Designing a minibinder against a bacterial dUTPase

A loop proline, its ring offering a small nonpolar surface close to several charged side chains, was the most distinctive residue of this binding site. It belonged to the target, a bacterial deoxyuridine 5'-triphosphate nucleotidohydrolase (dUTPase), the enzyme that hydrolyses dUTP.

Target sequence: MTEPVTERADQHPSSPAGAAPLVVALRRLDPDLPVPVHAHPGDAGVDLLAREAVVVPPLGRATVPTGIAIALPEGWAAFVHPRSGLAARHGLTVLNAPGTVDAGYRGEVAVVLHNTDATEPVRLARGDRVAQLVVQRVEQVRFAEVDELPGSVRGAGGFGSSGGWTPPPGPVGGAS

Starting binder, 64 residues: PEFEDIDNEGKTDEQYEARGARNLLYAAQERLKHSTYLSEKERKDTIKQIKKIKKYMREKGIKF

Here is the predicted structure of the unmutated complex.
């Protein structure tokens, strides 16, 4: 009897970068829209496409559906960021940036656009890149309540909080 | 080809629609280029999608 199989887990890293990409389940709610891609190789974000034509009025806002829903694993979130070109050239931003998509959210990813131009509307066509989606690891935070925070050089901010403060003296001994 | 960014100066409704359609095509083609991570089903579906987008563009007279 032989147990010839030696474990091969230590042959070498699977790739020079070390890790396979995170796989996130994506449902196309509009089957005629493609799956989002990065605008350029190596970008952190993928371009979200407008599912429908929309006009964002001057000083107004519009919610633009993107035709996708995603299922992030626990410990991850996705953030909807403005595109710098839209902000710089058209004054168009994402009102609630960064728009957070939590791991439990299964609805359509939507972009809330705000047009800061006082006179010119922004016209969006189906297929326009309206925002970028960045998927990031996030910490699961537990707060431990304390009566006092640990000391630091900065303290509560440079209003004399970390240096030189002495408690007021107690009431003068007129009390018995 | 590449993504066309939003430019609203003097454009007709047809020009806006054409911009969107070319962006859809580019996105599908870029997904196919990154085939290292596509399953065989995903590749086949993406090819079908590219054909569907091109058919739509030809019917609308949109050049690509």
């Amino acid at each position: 009897m032989t147990e010839p199989v030696t474990e091969r887990a230590d042959q070498h890293p699977s790739s020079p970068a070390g890790a396979a990409p995170l796989v996130v389940a994506l449902r196309r709610l509009d089957p005629d829209l493609p799956v989002p891609v990065h605008a350029h190789p190596g970008d952190a974000g993928v371009d979200l496409l407008a599912r429908e034509a929309v006009v964002v009025p001057p000083l107004g806002r519009a919610t633009v559906p993107t035709g996708i829903a995603i299922a992030l694993p626990e410990g991850w979130a996705a953030f909807v960021h403005p595109r710098s070109g839209l902000a710089a050239r058209h004054g168009l931003t994402v009102l609630n940036a960064p728009g957070t998509v939590d791991a439990g959210y299964r609805g359509e990813v939507a972009v809330v656009l705000h047009n800061t131009d006082a006179t010119e509307p922004v016209r969006l066509a189906r297929g326009d890149r309206v925002a970028q989606l960045v998927v990031q690891r996030v910490e699961q935070v537990r707060f431990a309540e304390v009566d006092e925070l640990p000391g630091s050089v900065r303290g509560a901010g440079g209003f004399g909080s970390s240096g030189g403060w002495t408690p007021p003296p107690g009431p003068v001994g007129g009390a018995s | 080809p590449e993504f066309e960014d939003i430019d609203n100066e003097g454009k007709t409704d047809e020009q806006y629609e054409a911009r969107g359609a070319r962006n859809l095509l580019y996105a599908a083609q870029e997904r196919l280029k990154h085939s290292t991570y596509l399953s065989e089903k995903e590749r086949k579906d993406t090819i079908k999608q590219i054909k569907k987008i091109k058919k739509y563009m030809r019917e609308k007279g949109i050049k690509f």

Every structure and binding outcome described here came from prediction, and none was measured.

In the starting model, the binder's N-terminal loop placed F3, D5 and I6 against the target. Helix 1 ran from target R123 past the proline, P34, to target V37, and helix 2 met the target loop around D32. Each variant was made from the current lead, initially the starting binder, and compared with it.

1. E30->I, in binder helix 1, increased predicted affinity. The glutamate had rested against target V37, and the isoleucine kept the same partner. A branched hydrocarbon probably suited the nonpolar valine better than a side chain ending in a charge. This variant became the current lead.

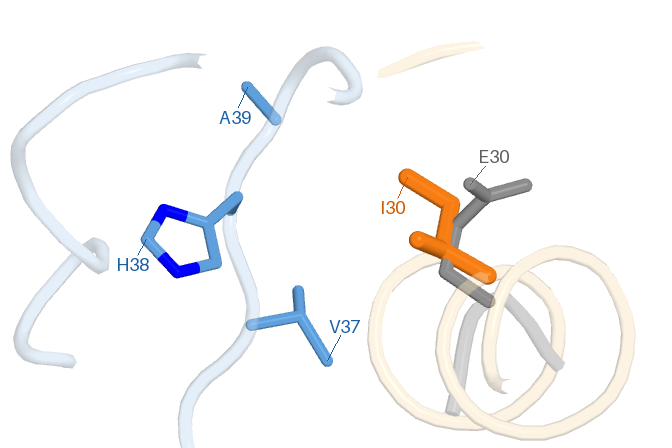
Binder E30->I near target V37, H38 and A39, with the old side chain in gray, the new one in orange and target residues in blue. Only one of the repeated predictions is pictured each time, with dashes for its possible hydrogen bonds; the discussion ignores those that don't recur across predictions.

2. With L24->N in helix 1, the binder was predicted to bind more weakly. Leucine had lain against target L33, P34 and G127, whereas asparagine reached only P34. Binder R31 also lost target V37, and binder H34 lost target P41. A shorter, polar amide seemed a poor substitute on this nonpolar patch, and leucine was retained.

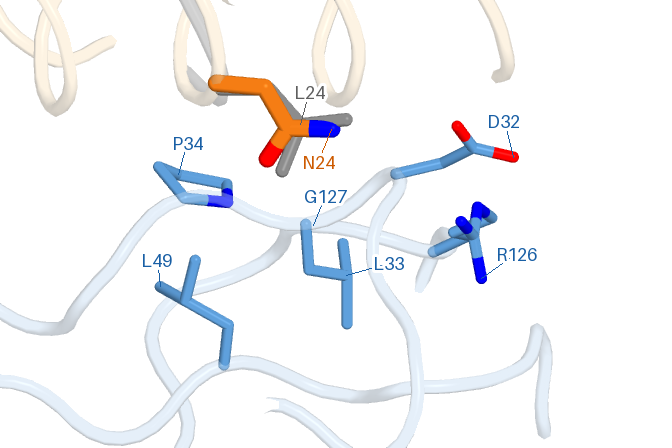
Binder L24->N with target D32, L33, P34, L49, R126 and G127.

3. The loop mutations I6->A and N8->D were together predicted to be neutral. Alanine kept the backbone hydrogen bond to target H90 but gave up the isoleucine's packing against target L86, H90, L124 and D128. Binder N8 had only grazed target P121 to R123, while the aspartate settled against target H90. That gain may have offset the loss, but the effects were not separated. Neither mutation was kept.

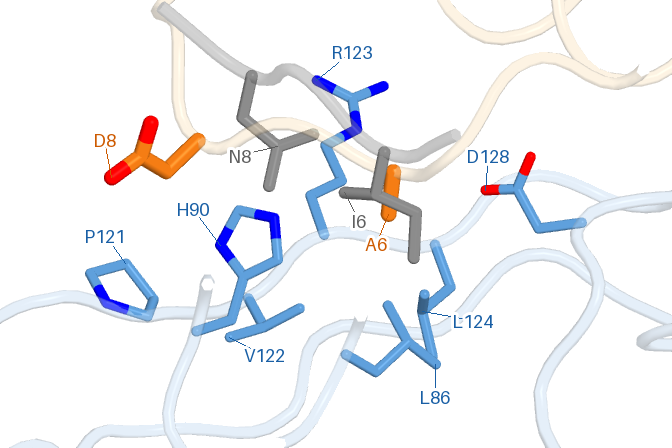
Binder I6->A and N8->D among target residues including L86, H90, R123, L124 and D128.

4. N23->H, in helix 1, made predicted affinity fall sharply. The asparagine had made only light contact with target G127 and D128. The variant could not be placed reliably on the target, so its contacts offered no explanation. One possibility was that the ring needed more room than this close approach allowed. The current lead stood.

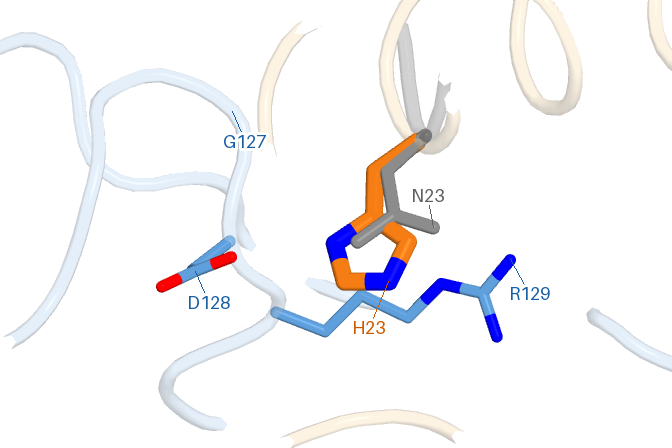
Binder N23->H beside target G127, D128 and R129.

5. Y16->I, earlier in helix 1, was predicted to be beneficial. Tyrosine had leaned on target R123; isoleucine kept that contact and also reached target A125. Elsewhere, binder F3 gained contact with target V37. The more compact side chain may have let the helix sit more comfortably, and it was carried forward alongside binder I30.

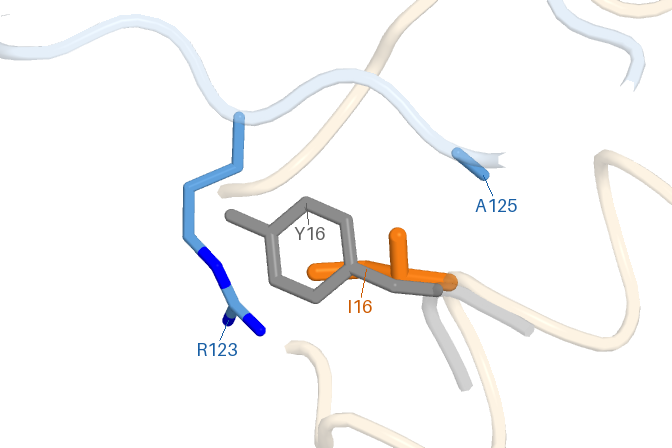
Binder Y16->I with target R123 and A125.

6. When I53->Y and Y56->R were made together in helix 2, predicted affinity rose. Neither original residue had touched the target consistently. The new tyrosine lay against target D32 and hydrogen-bonded to its backbone, while the arginine formed a salt bridge with its carboxylate. Binder Q49 gained a hydrogen bond to target R28 but lost target L33 and P34, and binder L24 lost target G127. Fuller engagement of the aspartate probably outweighed these losses, although neither mutation could be credited alone. Both entered the current lead.

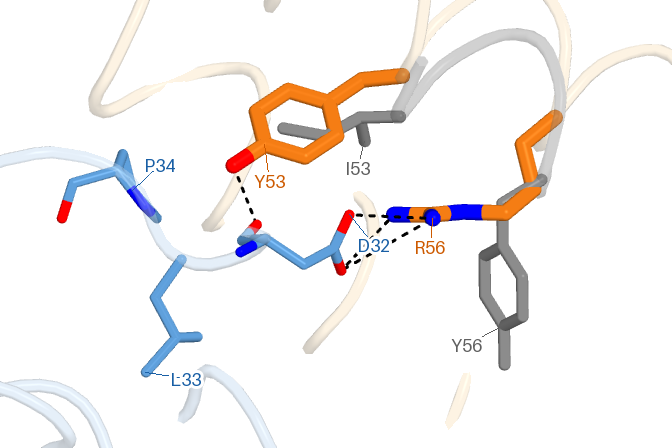
Binder I53->Y and Y56->R by target D32, L33 and P34.

7. Pairing L24->G in helix 1 with E40->D in helix 2 decreased predicted affinity. Glycine lost the leucine's packing against target L33 and P34, merely brushing P34 and L49. Binder position 40 had no lasting contact in either form. Binder Y53 picked up target L33 and P34, but binder Q49 lost its hydrogen bonds to target R28 and P31. Glycine, which both removed nonpolar surface and tends to destabilize helices, was the likelier cause. The pair was dropped.

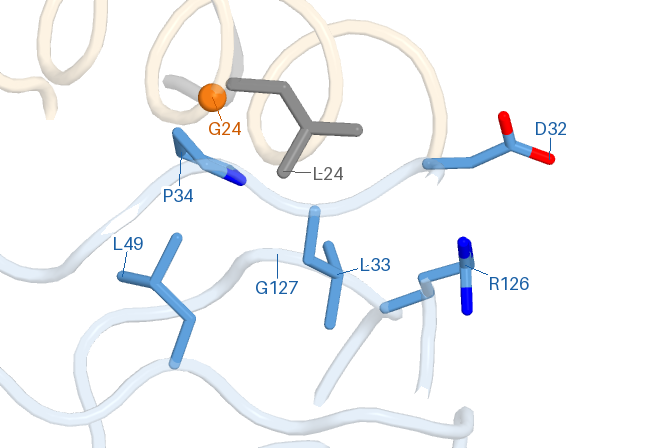
Binder L24->G with target residues including L33, P34 and L49.

8. L24->F alone was predicted to be deleterious. Phenylalanine kept target L33 and P34 and extended to target L49, R126 and G127. Meanwhile, binder Q49 exchanged its hydrogen bonds to target R28 and P31 for bonding to the backbone of target L33. Wider contact did not mean a better fit, perhaps because the rigid ring shifted its neighbours. Leucine stayed.

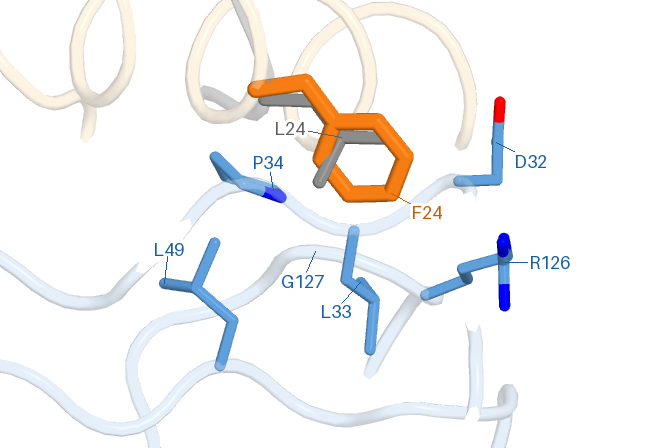
Binder L24->F amid target D32, L33, P34, L49, R126 and G127.

9. A variant carrying N23->T and L24->Y was predicted to bind more weakly. In the current lead, binder N23 hydrogen-bonded to the backbone of target G127; threonine instead touched target L49 and R129. Tyrosine added target L49 and G127 to the leucine's contacts. In the binder loop, F3 lost target V37, and D5 traded salt bridges with target R83 and R129 for pairing with R89. Either the missing amide or the bulky ring could have been responsible, and neither mutation was adopted.

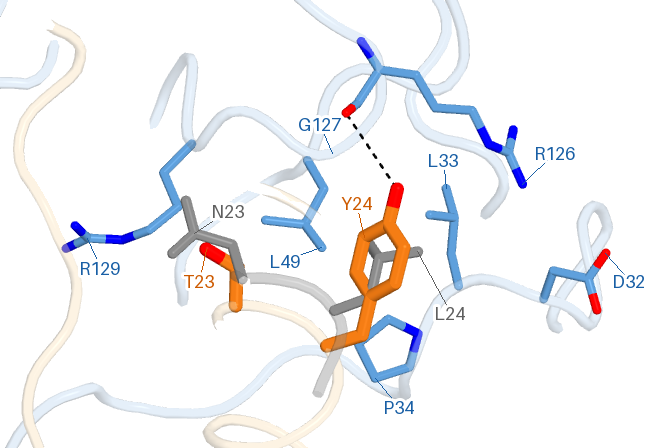
Binder N23->T and L24->Y near target residues including L33, P34, L49, G127 and R129.

10. F3->N and L38->K, in separate binder loops, were jointly predicted to be harmful. Phenylalanine had spanned target V37, A39 and R129, while asparagine held only R129, albeit with a hydrogen bond. Lysine lost the leucine's faint contact with target Q11, and neighbouring binder Y37 left target P21. Loss of the aromatic surface was a plausible cause, though it was not isolated. The current lead was unchanged.

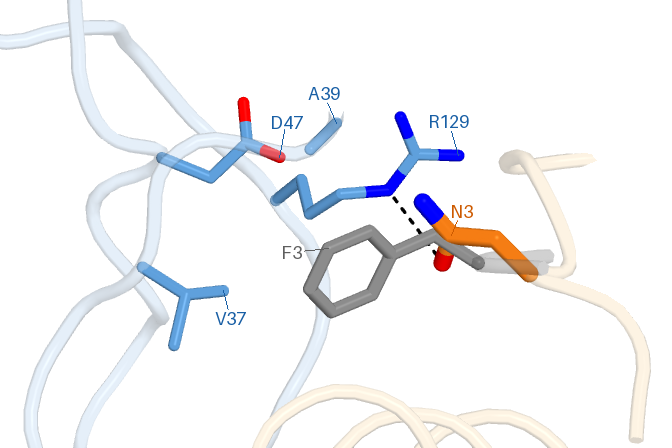
Binder F3->N with target V37, A39, D47 and R129.

11. With L24->H, predicted affinity fell. Histidine still met target L33 and P34 and added target R126. Binder D5 gained a salt bridge with target R89, and binder Y53 reached target P34, so the contacts alone did not explain the result. Taken with the earlier substitutions, it suggested that this position preferred an aliphatic side chain to a ring or a polar group. Histidine was set aside.

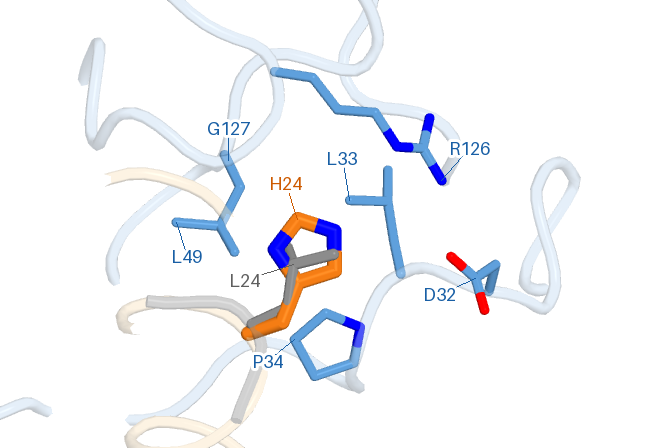
Binder L24->H beside target residues including L33, P34 and R126.

12. R19->M and I30->K, both in helix 1, decreased predicted affinity. Arginine had formed a salt bridge with target D128, whereas methionine found no stable partner. Lysine stayed against target V37 and added a hydrogen bond to the backbone of target A39. The lost ion pair, the return of a charge beside the valine, or both may have outweighed this and other new contacts. Neither mutation was carried forward.

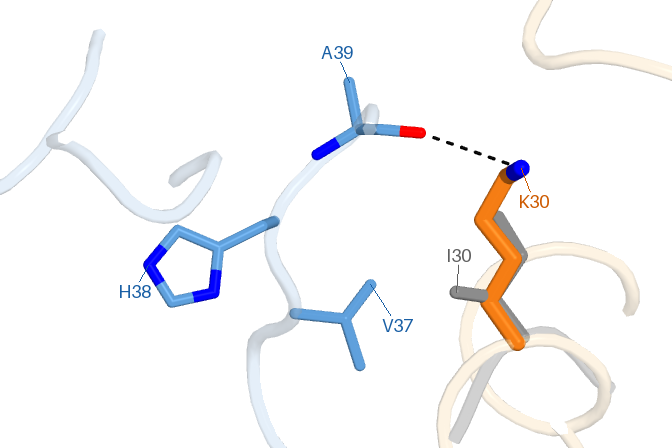
Binder I30->K near target V37, H38 and A39.

13. Combining L24->M with the reversion I30->E left predicted affinity about the same. Methionine covered target L33 and P34 and also reached D32 and G127. Glutamate still touched target V37, but binder F3 and R31 no longer did. Since isoleucine had outperformed glutamate in variant 1, the flexible, nonpolar methionine may have compensated, although it was not tested alone. The current lead kept L24 and I30.

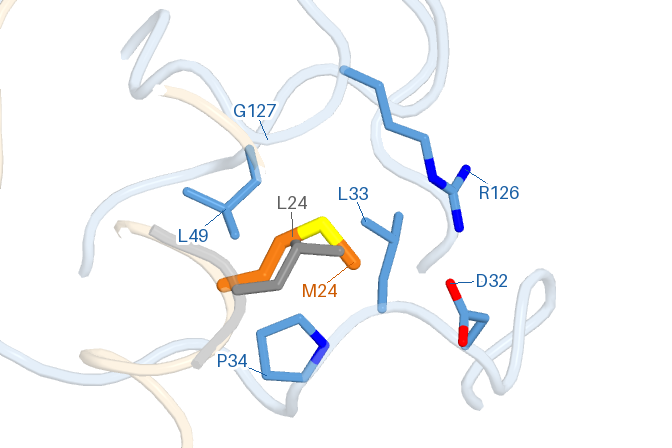
Binder L24->M with target residues including D32, L33, P34 and G127.

14. The loop mutations D7->L and Y37->Q were predicted to be deleterious as a pair. Binder position 7 only skimmed target R89 before and after. Glutamine retained little of the tyrosine's contact with target P21, and binder I6 lost its packing against target H90. A disturbance in either loop could have accounted for the outcome, and the variant was discarded.

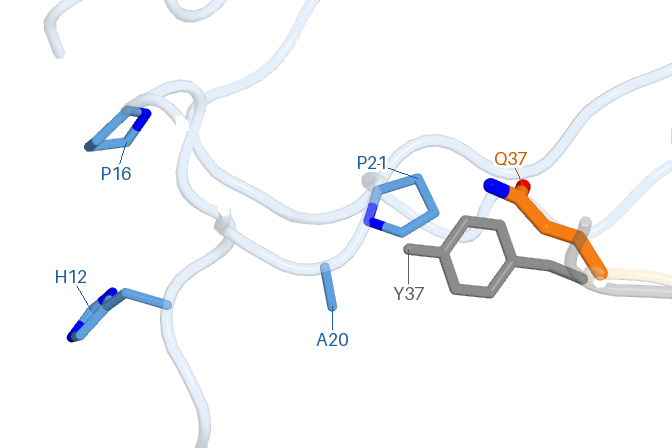
Binder Y37->Q by target H12, P16, A20 and P21.

15. A21->R in helix 1, made with E40->L in helix 2, was predicted to be harmless. Arginine, like alanine, scarcely reached target R126, and binder position 40 remained without a consistent partner. Binder L24 regained target G127 with no evident benefit. Both mutated positions appeared peripheral, which would explain their tolerance of changes in size and charge. The current lead was not replaced.

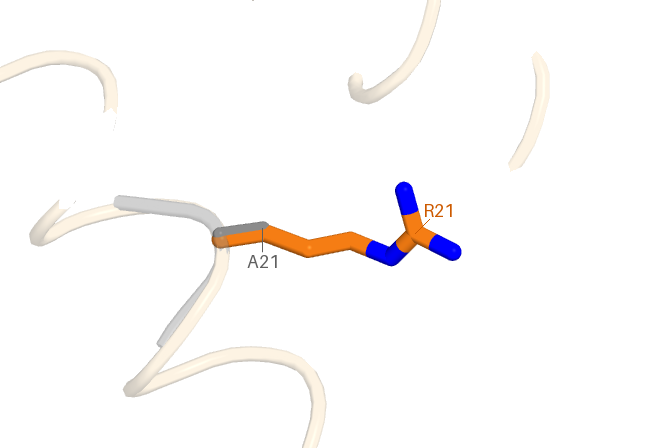
Binder A21->R, with no target residue close enough to be drawn.

16. With Q49->I and Y53->I in helix 2, predicted affinity decreased. Glutamine had hydrogen-bonded to target R28 and the backbone of target P31; its replacement simply lay against target R28 and P34. At binder position 53, isoleucine lost the hydrogen bond to the backbone of target D32 and hardly touched that residue. This stretch of the target seemed to favor polar partners, which hydrocarbon side chains could not supply. Both mutations were rejected.

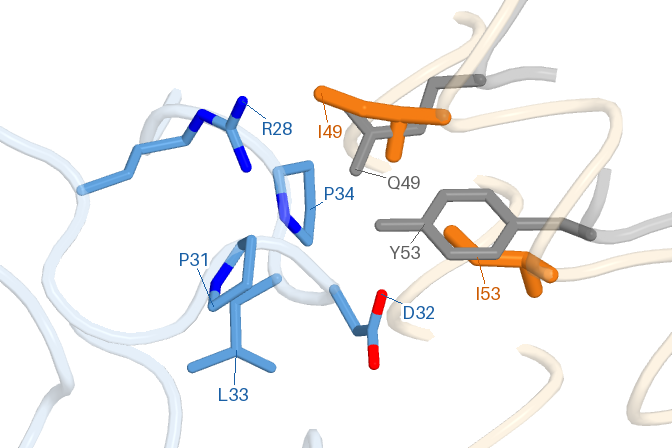
Binder Q49->I and Y53->I with target R28, P31, D32, L33 and P34.

17. Y37->N, in the loop between the binder helices, was predicted to be neutral. Asparagine only brushed target P21, where tyrosine had packed, so that packing appeared dispensable. This pointed toward D7->L as the cost in variant 14, although glutamine and asparagine need not behave alike. The current lead kept its tyrosine.

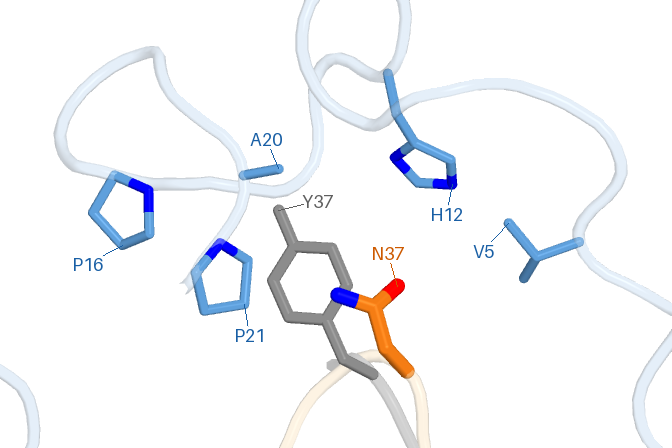
Binder Y37->N near target V5, H12, P16, A20 and P21.

18. D5->W in the N-terminal loop and I16->W in helix 1 gave a variant predicted to bind more weakly. Aspartate had formed salt bridges with target R83 and R129, whereas tryptophan merely rested on target R83 and G85. Binder I16 touched target R123 and A125 only lightly in the current lead, and its replacement packed against R123. Binder F3 and I6 lost packing with target V37 and H90, respectively. Removing an acid from among arginines was a likely cost, though added bulk at either position may have contributed. The pair was not kept.

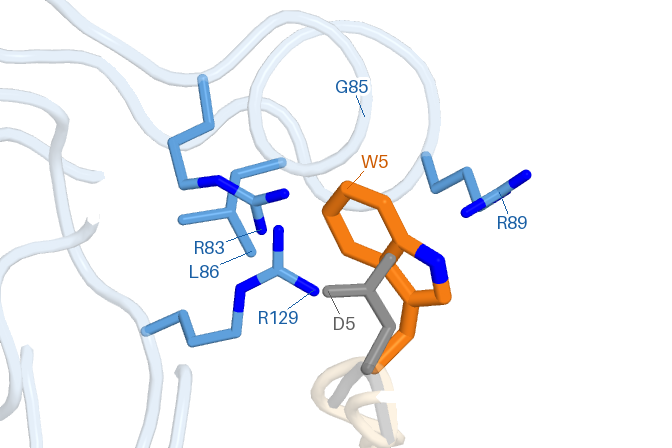
Binder D5->W among target R83, G85, L86, R89 and R129.

The best design overall was variant 6, which carried Y16->I, E30->I, I53->Y and Y56->R. It was predicted to bind far more tightly than the starting binder, and its interface was modelled with confidence.

Final sequence: PEFEDIDNEGKTDEQIEARGARNLLYAAQIRLKHSTYLSEKERKDTIKQIKKYKKRMREKGIKF

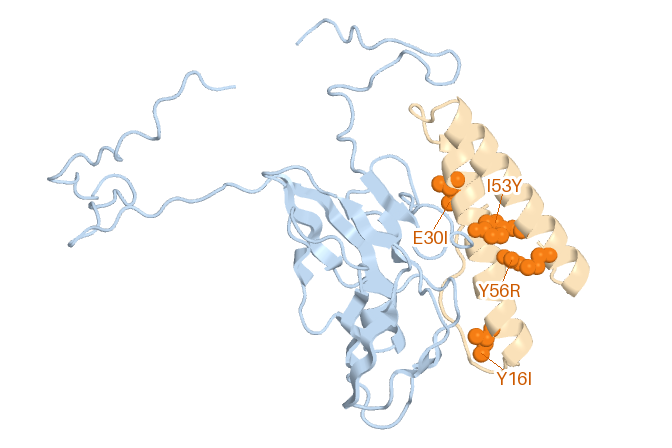
The whole final complex, with the target in pale blue, the binder in pale orange and the side chains that differ from the start as orange spheres.

The predictions favored aliphatic side chains along binder helix 1: leucine at 24 against target L33 and P34, isoleucine at 30 against target V37, and isoleucine at 16 near target R123 and A125. Single mutations supported each choice, and methionine remained a possible alternative at binder position 24. Binder position 23 did best with asparagine, whose small amide bonded to the backbone of target G127.

Around these residues, the predictions favored matched polar partners, although the evidence came from paired mutations. Binder K52, Y53 and R56 surrounded target D32, and binder Q49 hydrogen-bonded to target R28 and P31. Binder R19 paired with target D128, and binder D5 with target R83 and R129, while the ring of binder F3 covered target V37, A39 and R129. Binder positions 21, 37 and 40 each tolerated at least one substitution.

The predictions argued most strongly against histidine at binder position 23, and also against rings, asparagine or glycine at 24. Variants that exchanged the salt bridges or hydrogen bonds of binder positions 5, 19, 49 and 53 for hydrophobic side chains were likewise disfavored.